Engineer: A tryptophan on a helix of glutathione S-transferase stands out at the site where our 65-residue minibinder sits.

The target sequence is MSPNLTLWGRANSANVQKTLWALEELGLPYTHKLVGGAYGGLDEPGYRAMNPNGLVPTLQDGEMTVWESHATLRYLAASYGENTLWPADPRERALVDQWTDWTATTFQPGWIAVFWLLVRTPPEQRDEKAIAAALARTVAALRILDANLAERDYVAGDKLSYADIAAGVALYRWFTMEIDRPAMPGVENWYRRLQERPAFRKAVMVSYDELAGRSAF

The starting binder is MSEYRIIQILFRMVAVGINPELVEDLSEAMEKSPMFKEILSGLSPEEQRELLEAAKNFRRYESDV

The predicted pose of the binder on its target:
Amino acid sequence: MSPNLTLWGRANSANVQKTLWALEELGLPYTHKLVGGAYGGLDEPGYRAMNPNGLVPTLQDGEMTVWESHATLRYLAASYGENTLWPADPRERALVDQWTDWTATTFQPGWIAVFWLLVRTPPEQRDEKAIAAALARTVAALRILDANLAERDYVAGDKLSYADIAAGVALYRWFTMEIDRPAMPGVENWYRRLQERPAFRKAVMVSYDELAGRSAF
Amino acid sequence: MSEYRIIQILFRMVAVGINPELVEDLSEAMEKSPMFKEILSGLSPEEQRELLEAAKNFRRYESDV
């Protein structure tokens, strides 16, 4: 069946960027409809019929609709990315999944806290103790990732997978936020490799200046 | 209470292992964090209600990055 893909979500949402990156890596044709933030539209009955949470992203493929960014990654990989983003061997795929789920439960909660407390908060309102605590959590997660990447080019092995997409969307922001970053050679080399990919540059290396100092958008 | 202060408290809850969306009783949050206990003791009843209301929608803040 030919893809009939529509991605819903503002381009500067990190969770939307995961889906967009996967679409670009797979060379898939798609329509990108902007909703959320300044575009609004998340509370409209038509949108809520597709995504009952009123969040982004939402991915359509013909009459089929998927929400949860990591579910969109798995759907796209399984449907269109066999032996690329989607390892055929279940044992290899389990390693991709462990890092993908670890990202949702451990890594992303850390770095989004930093982003909210620092970038989305005006300088005069910032709580430096809260930022330091969030940074410490994020650094702890990054050191686990760094040790893993010392032995391999991508999160789960020799090739890009949806685990790299789930975790890698953080990297542009991590390396461009005004923070004191400890040295992490494995993560730094991985980020350098990702920047060589046109899909990463297009989907992830997008300005977040519009979000600065804004709690609601 | 400023929305930035609310957001800061919510992310501090997460930092000490509290899911803001599941908080129905502020005493549990206070048990897990002496700093959180201090912050809550200074909040008026109206401010505490604002915090609990925002906590119910924490998924939106968590996703809106």

Analyst: That is target W116, which touches the binder's first and fourth helices. Every structure and outcome here is computed, and none comes from a binding measurement.

Engineer: Each round is compared with the working design, the best so far. What does Y61W do?

Analyst: Predicted affinity is about the same, so the replacement is left out. Either ring on helix 4 lies against target W116, and the backbone hydrogen bond to it persists.

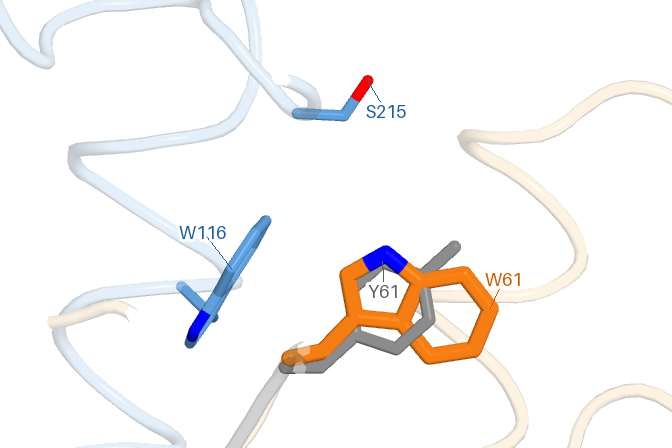
Y61W near target W116 and S215, with the old side chain gray, the new one orange and target residues blue. Here and below, any dashes link polar atoms that lie close in one sampled model; the text follows the consensus of the predictions, so the two can differ.

Engineer: What about S63Q+D64E, at the binder's C-terminal end?

Analyst: Binding is about as likely, by the model, and neither is kept. Q63 adds hydrogen bonding to target N15. E64 keeps the salt bridge to target R10 and reaches F217, but loses the bridge to R120. Gains and losses may cancel.

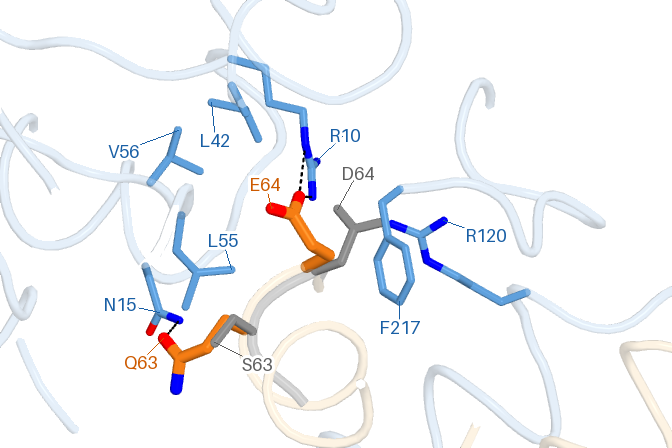
S63Q+D64E with target R10, N15, L55, R120 and F217.

Engineer: And R60K, on helix 4?

Analyst: It leaves predicted binding essentially unchanged, so R60 stays. Arginine rests on target L55, close to the like charge of R48. Lysine avoids that close approach but only grazes L55.

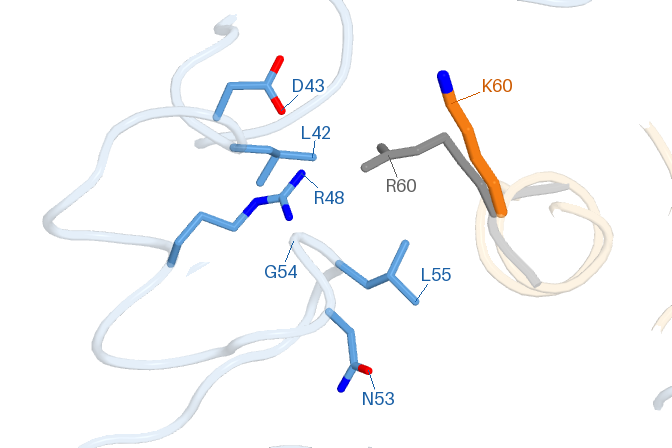
R60K with target R48 and L55.

Engineer: How does Q8K fare on helix 1?

Analyst: It is a comparable predicted binder and is set aside. Glutamine contacts target L117 and D127 and hydrogen-bonds to the backbone of Q125, while lysine hardly reaches the target. The contacts don't explain why that costs so little.

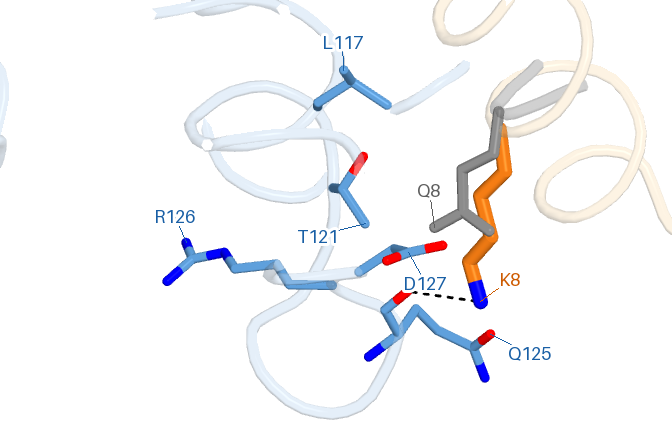
Q8K with target L117, Q125 and D127.

Engineer: One turn along the helix, what about R12M?

Analyst: Predicted affinity increases greatly, and M12 enters the working design. The salt bridge to target D127 goes, contact with A130 remains, and binder A15 now meets target A134. I infer that an uncharged side chain better suits this alanine-rich patch beside positive K129. An exposed salt bridge often yields little, because water already accommodates both charges.

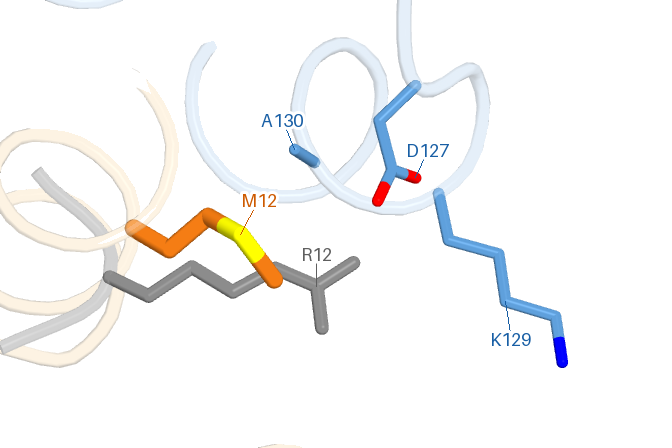
R12M with target D127, K129 and A130.

Engineer: What comes of Y4D+F36L?

Analyst: The pair makes a better predicted binder, and both are carried forward. On helix 1, tyrosine's contacts with target P122, Q125, G213 and S215 give way to an aspartate hydrogen bond to S215. Position 36, on helix 3, has no lasting target contact either way. Binder V14 and M35 gain contact with target A113 and A130, while binder E3 and R5 lose their partners. The binder may settle differently, but neither replacement can take the credit alone.

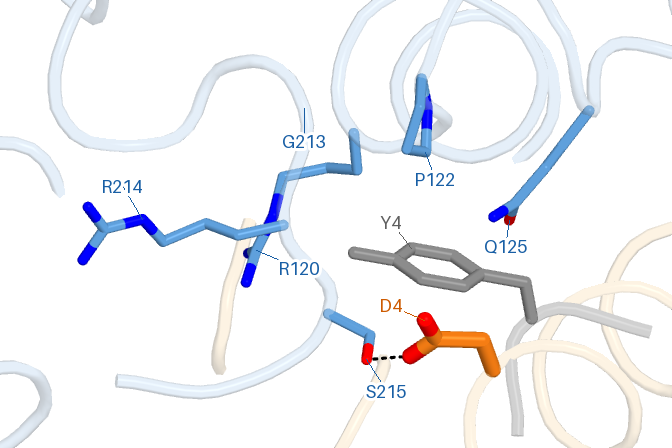
Y4D with target P122, Q125, G213 and S215.

Engineer: And S63M+V65L?

Analyst: Predicted affinity decreases, so both are dropped. Position 63 still touches target L55. The terminal leucine keeps target W111 and I112 but loses F115, W116 and the backbone hydrogen bond to A14. It may fit less neatly than valine, though M63 could contribute.

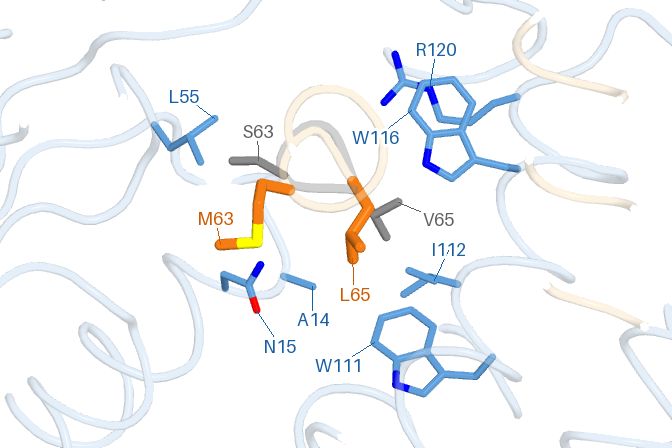
S63M+V65L with target A14, L55, W111, I112 and W116.

Engineer: What does F11W do on helix 1?

Analyst: It is a far poorer predicted binder, and F11 stays. Both rings sit against target I112, A113, W116 and L117, but binder V14 now loses target A113, and binder E62 loses I112. The bulkier ring probably props the surfaces apart.

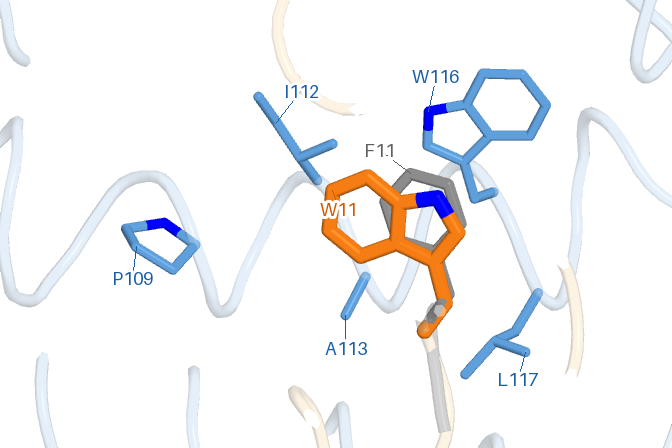
F11W with target I112, A113, W116 and L117.

Engineer: How about M12Y+E62N?

Analyst: Predicted affinity holds steady, and the working design stands. Tyrosine spreads across target K129, A130 and A133, where methionine touches D127 and A130. N62 nearly loses target I112. Either both replacements are tolerated or their effects offset.

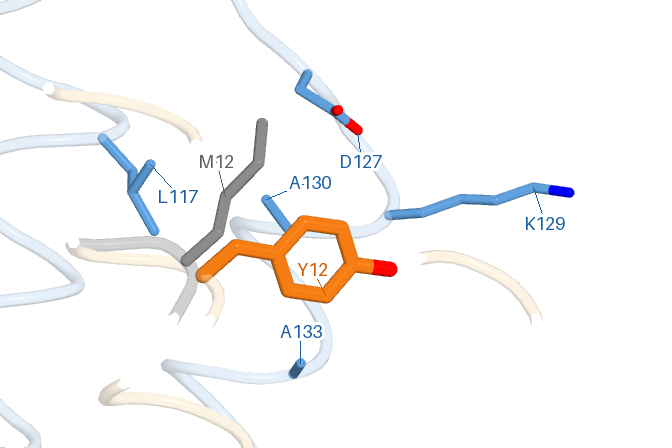
M12Y with target D127, K129, A130 and A133.

Engineer: What happens with A15R+S63H?

Analyst: This variant is far less likely to bind, by the model, and is discarded. It has no reliable placement on the target, so its contacts are unknown. Binder A15, on helix 1, ordinarily nestles against target A133 and A134, where arginine plausibly lacks room. Histidine beside target L55 may also matter.

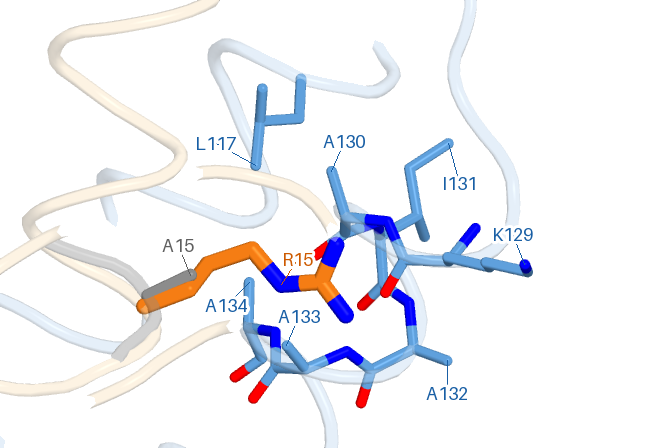
A15R, laid onto the earlier design's pose, with target A130, A133 and A134.

Engineer: And E62D+D64I?

Analyst: Together they are predicted to diminish binding sharply, so neither stays. The shorter D62 scarcely reaches target I112. I64 retains backbone hydrogen bonds to target R10 and R120 and touches W116, but cannot form the R10 salt bridge. Losing an acid between arginines is a likely cost, though the pair doesn't isolate it.

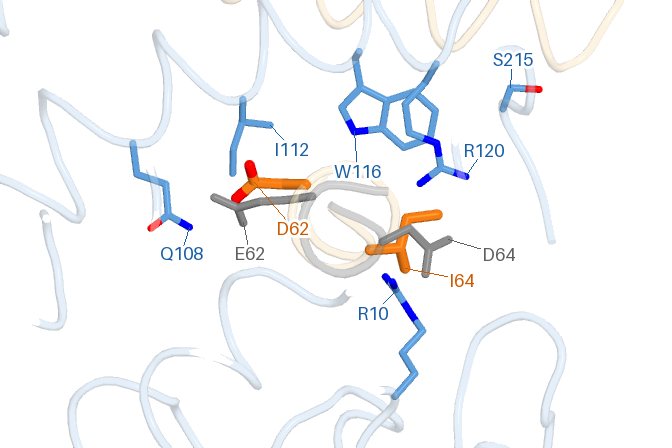
E62D+D64I with target R10, I112, W116 and R120.

Engineer: What about I7T+E62N?

Analyst: Predicted affinity decreases steeply, and the pair is rejected. On helix 1, threonine still touches target W116, but offers less nonpolar surface than isoleucine. N62 again slips from target I112, and the binder's tail loses a backbone hydrogen bond to R10 and contact with W116. Since E62N is tolerated alongside M12Y, I suspect I7T, without proof.

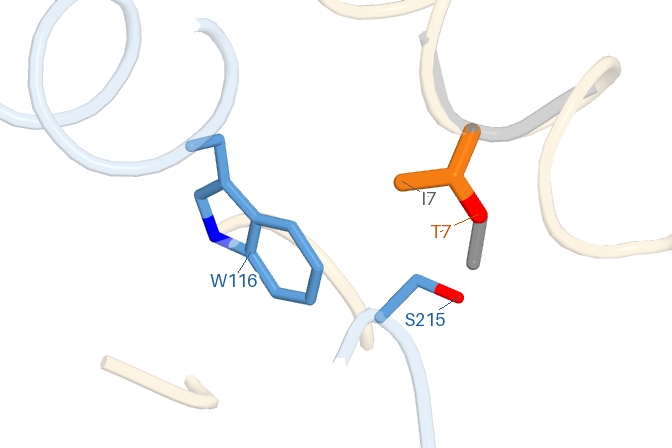
I7T with target W116 and S215.

Engineer: How does Y61W+E62F compare?

Analyst: It is predicted to boost binding, and both join the working design. W61 lies against target W116, where tyrosine by now offers only a backbone hydrogen bond. F62 covers target Q108 and P109 as well as I112, and binder S63 gains a backbone hydrogen bond to target N15. Y61W alone makes no difference in the starting binder, which suggests that F62's broader packing matters, although the background has changed.

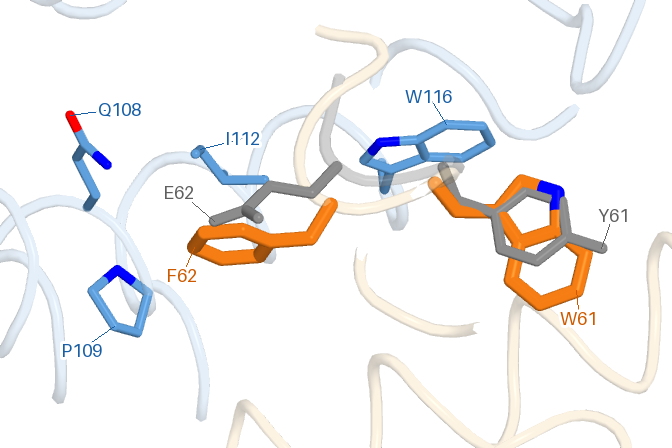
Y61W+E62F with target Q108, P109, I112 and W116.

Engineer: And F11Y+D64R?

Analyst: The result is a much poorer predicted binder, so F11 and D64 remain. Tyrosine keeps the same neighbours but brings a hydroxyl into a nonpolar patch. R64 finds target W116, F217 and the backbone of S215 and A216, yet forfeits the salt bridges to R10 and R120. Either the hydroxyl or the charge reversal could be responsible.

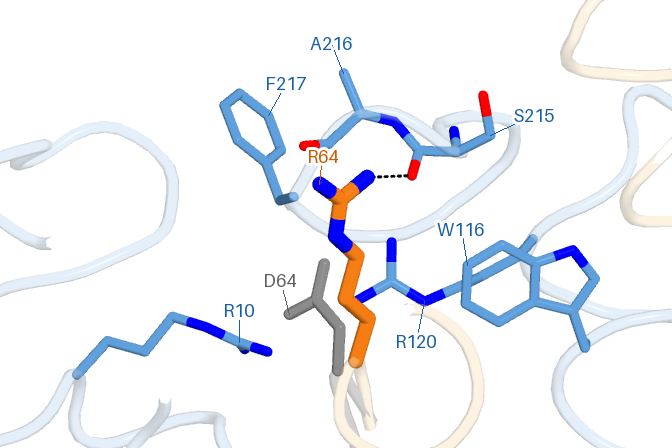
D64R with target R10, W116, R120, S215, A216 and F217.

Engineer: What does M12R+V65Y give?

Analyst: Binding becomes far less likely, by the model, and neither is adopted. R12 regains the bridge to target D127, while binder M35 loses K129 and A130. Y65 leaves valine's pocket at target W111, I112 and F115 for L42, suggesting it is too large. Arginine is already disfavored at position 12, so both may hurt.

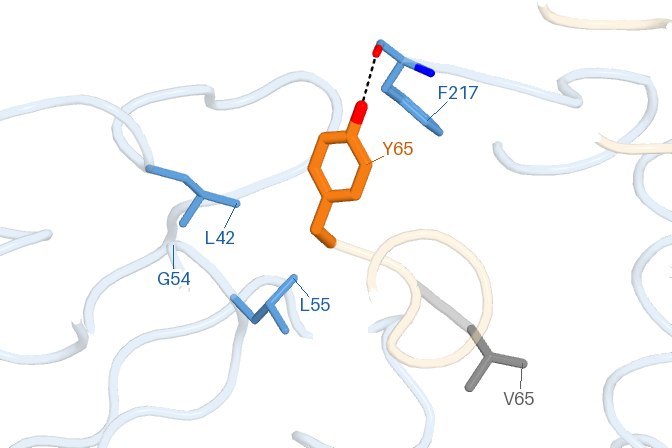
V65Y, with the old binder laid onto the new pose, near target L42, L55 and F217.

Engineer: What about A15N on its own?

Analyst: There is a large decrease in predicted affinity, so alanine stays. Asparagine keeps target A134 but loses A133. Binder V14 also loses target P109 and A113, and binder M35 loses A130. A larger, polar side chain seems to prevent close helix packing, which would also fit the round with A15R.

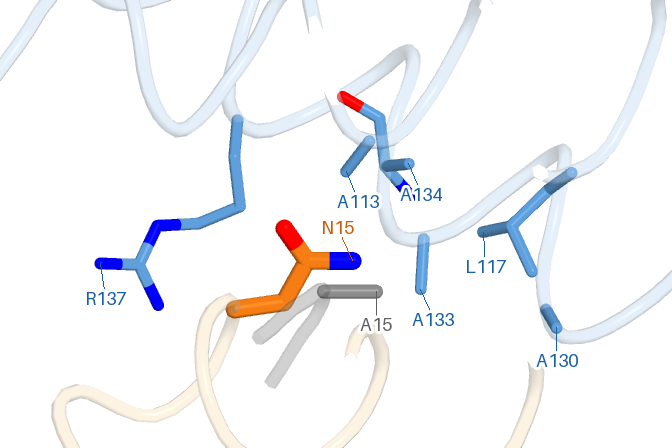
A15N with target A113, A130, A133 and A134.

Engineer: And M35N+V65N?

Analyst: Predicted binding is much the same, and the working design is retained. On helix 3, N35 trades contact with target A130 for a hydrogen bond to D127. N65 loses target W111 and F115 but keeps I112 and hydrogen-bonds to the backbone of A14. Polar contacts may compensate for lost packing.

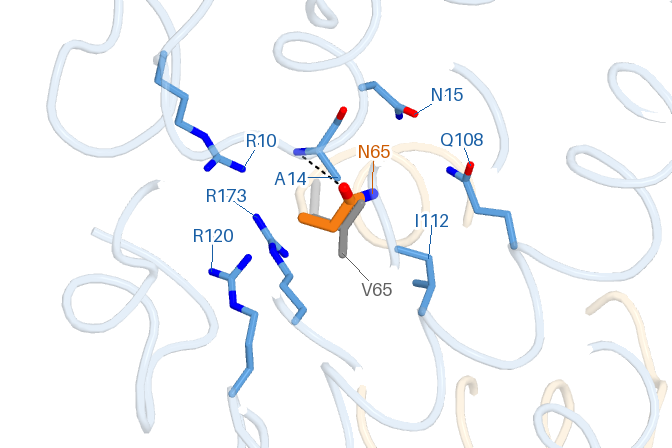
V65N with target A14, I112 and R173.

Engineer: How does R60M+F62K do?

Analyst: It is a poorer predicted binder and is not kept. Position 60 only brushes target L55 either way. K62 gives up target Q108 and P109 and hardly meets I112, while binder S63 loses its bond to target N15. The missing ring is the likelier cause, though it isn't tested alone.

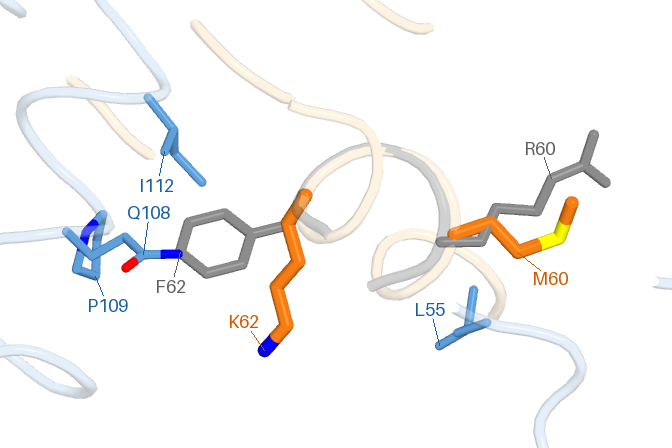
R60M+F62K with target L55, Q108, P109 and I112.

Engineer: Which design ranks best overall?

Analyst: The one with Y4D+R12M+F36L+Y61W+E62F, a far better predicted binder than the start, with a confidently modelled interface.

Its sequence is MSEDRIIQILFMMVAVGINPELVEDLSEAMEKSPMLKEILSGLSPEEQRELLEAAKNFRRWFSDV

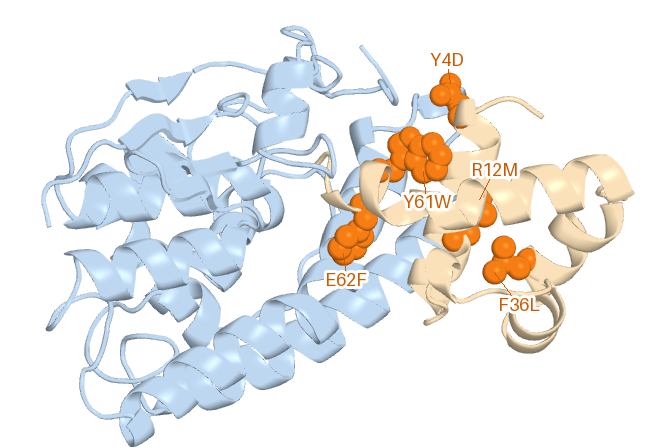
The whole final complex, with the target pale blue, the binder pale orange and side chains that differ from the start as orange spheres.

Engineer: So what does this target want from a binder?

Analyst: The predictions favor closely fitted nonpolar side chains around target W116 and along its helix: binder I7, F11 and aromatic rings at 61 and 62. Facing target A130 to A134, they favor an uncharged residue at binder position 12 and a small alanine at 15. In the binder's tail, they favor an acid at 64, near target R10 and R120, and a compact residue at 65. D4 and L36 are supported only as a pair.

The clearest things to avoid are tryptophan at 11, arginine at 12 and asparagine at 15. Paired replacements also argue, less directly, against threonine at 7, tyrosine at 11, arginine at 15, lysine at 62, losing the acid at 64 and adding bulk at 65.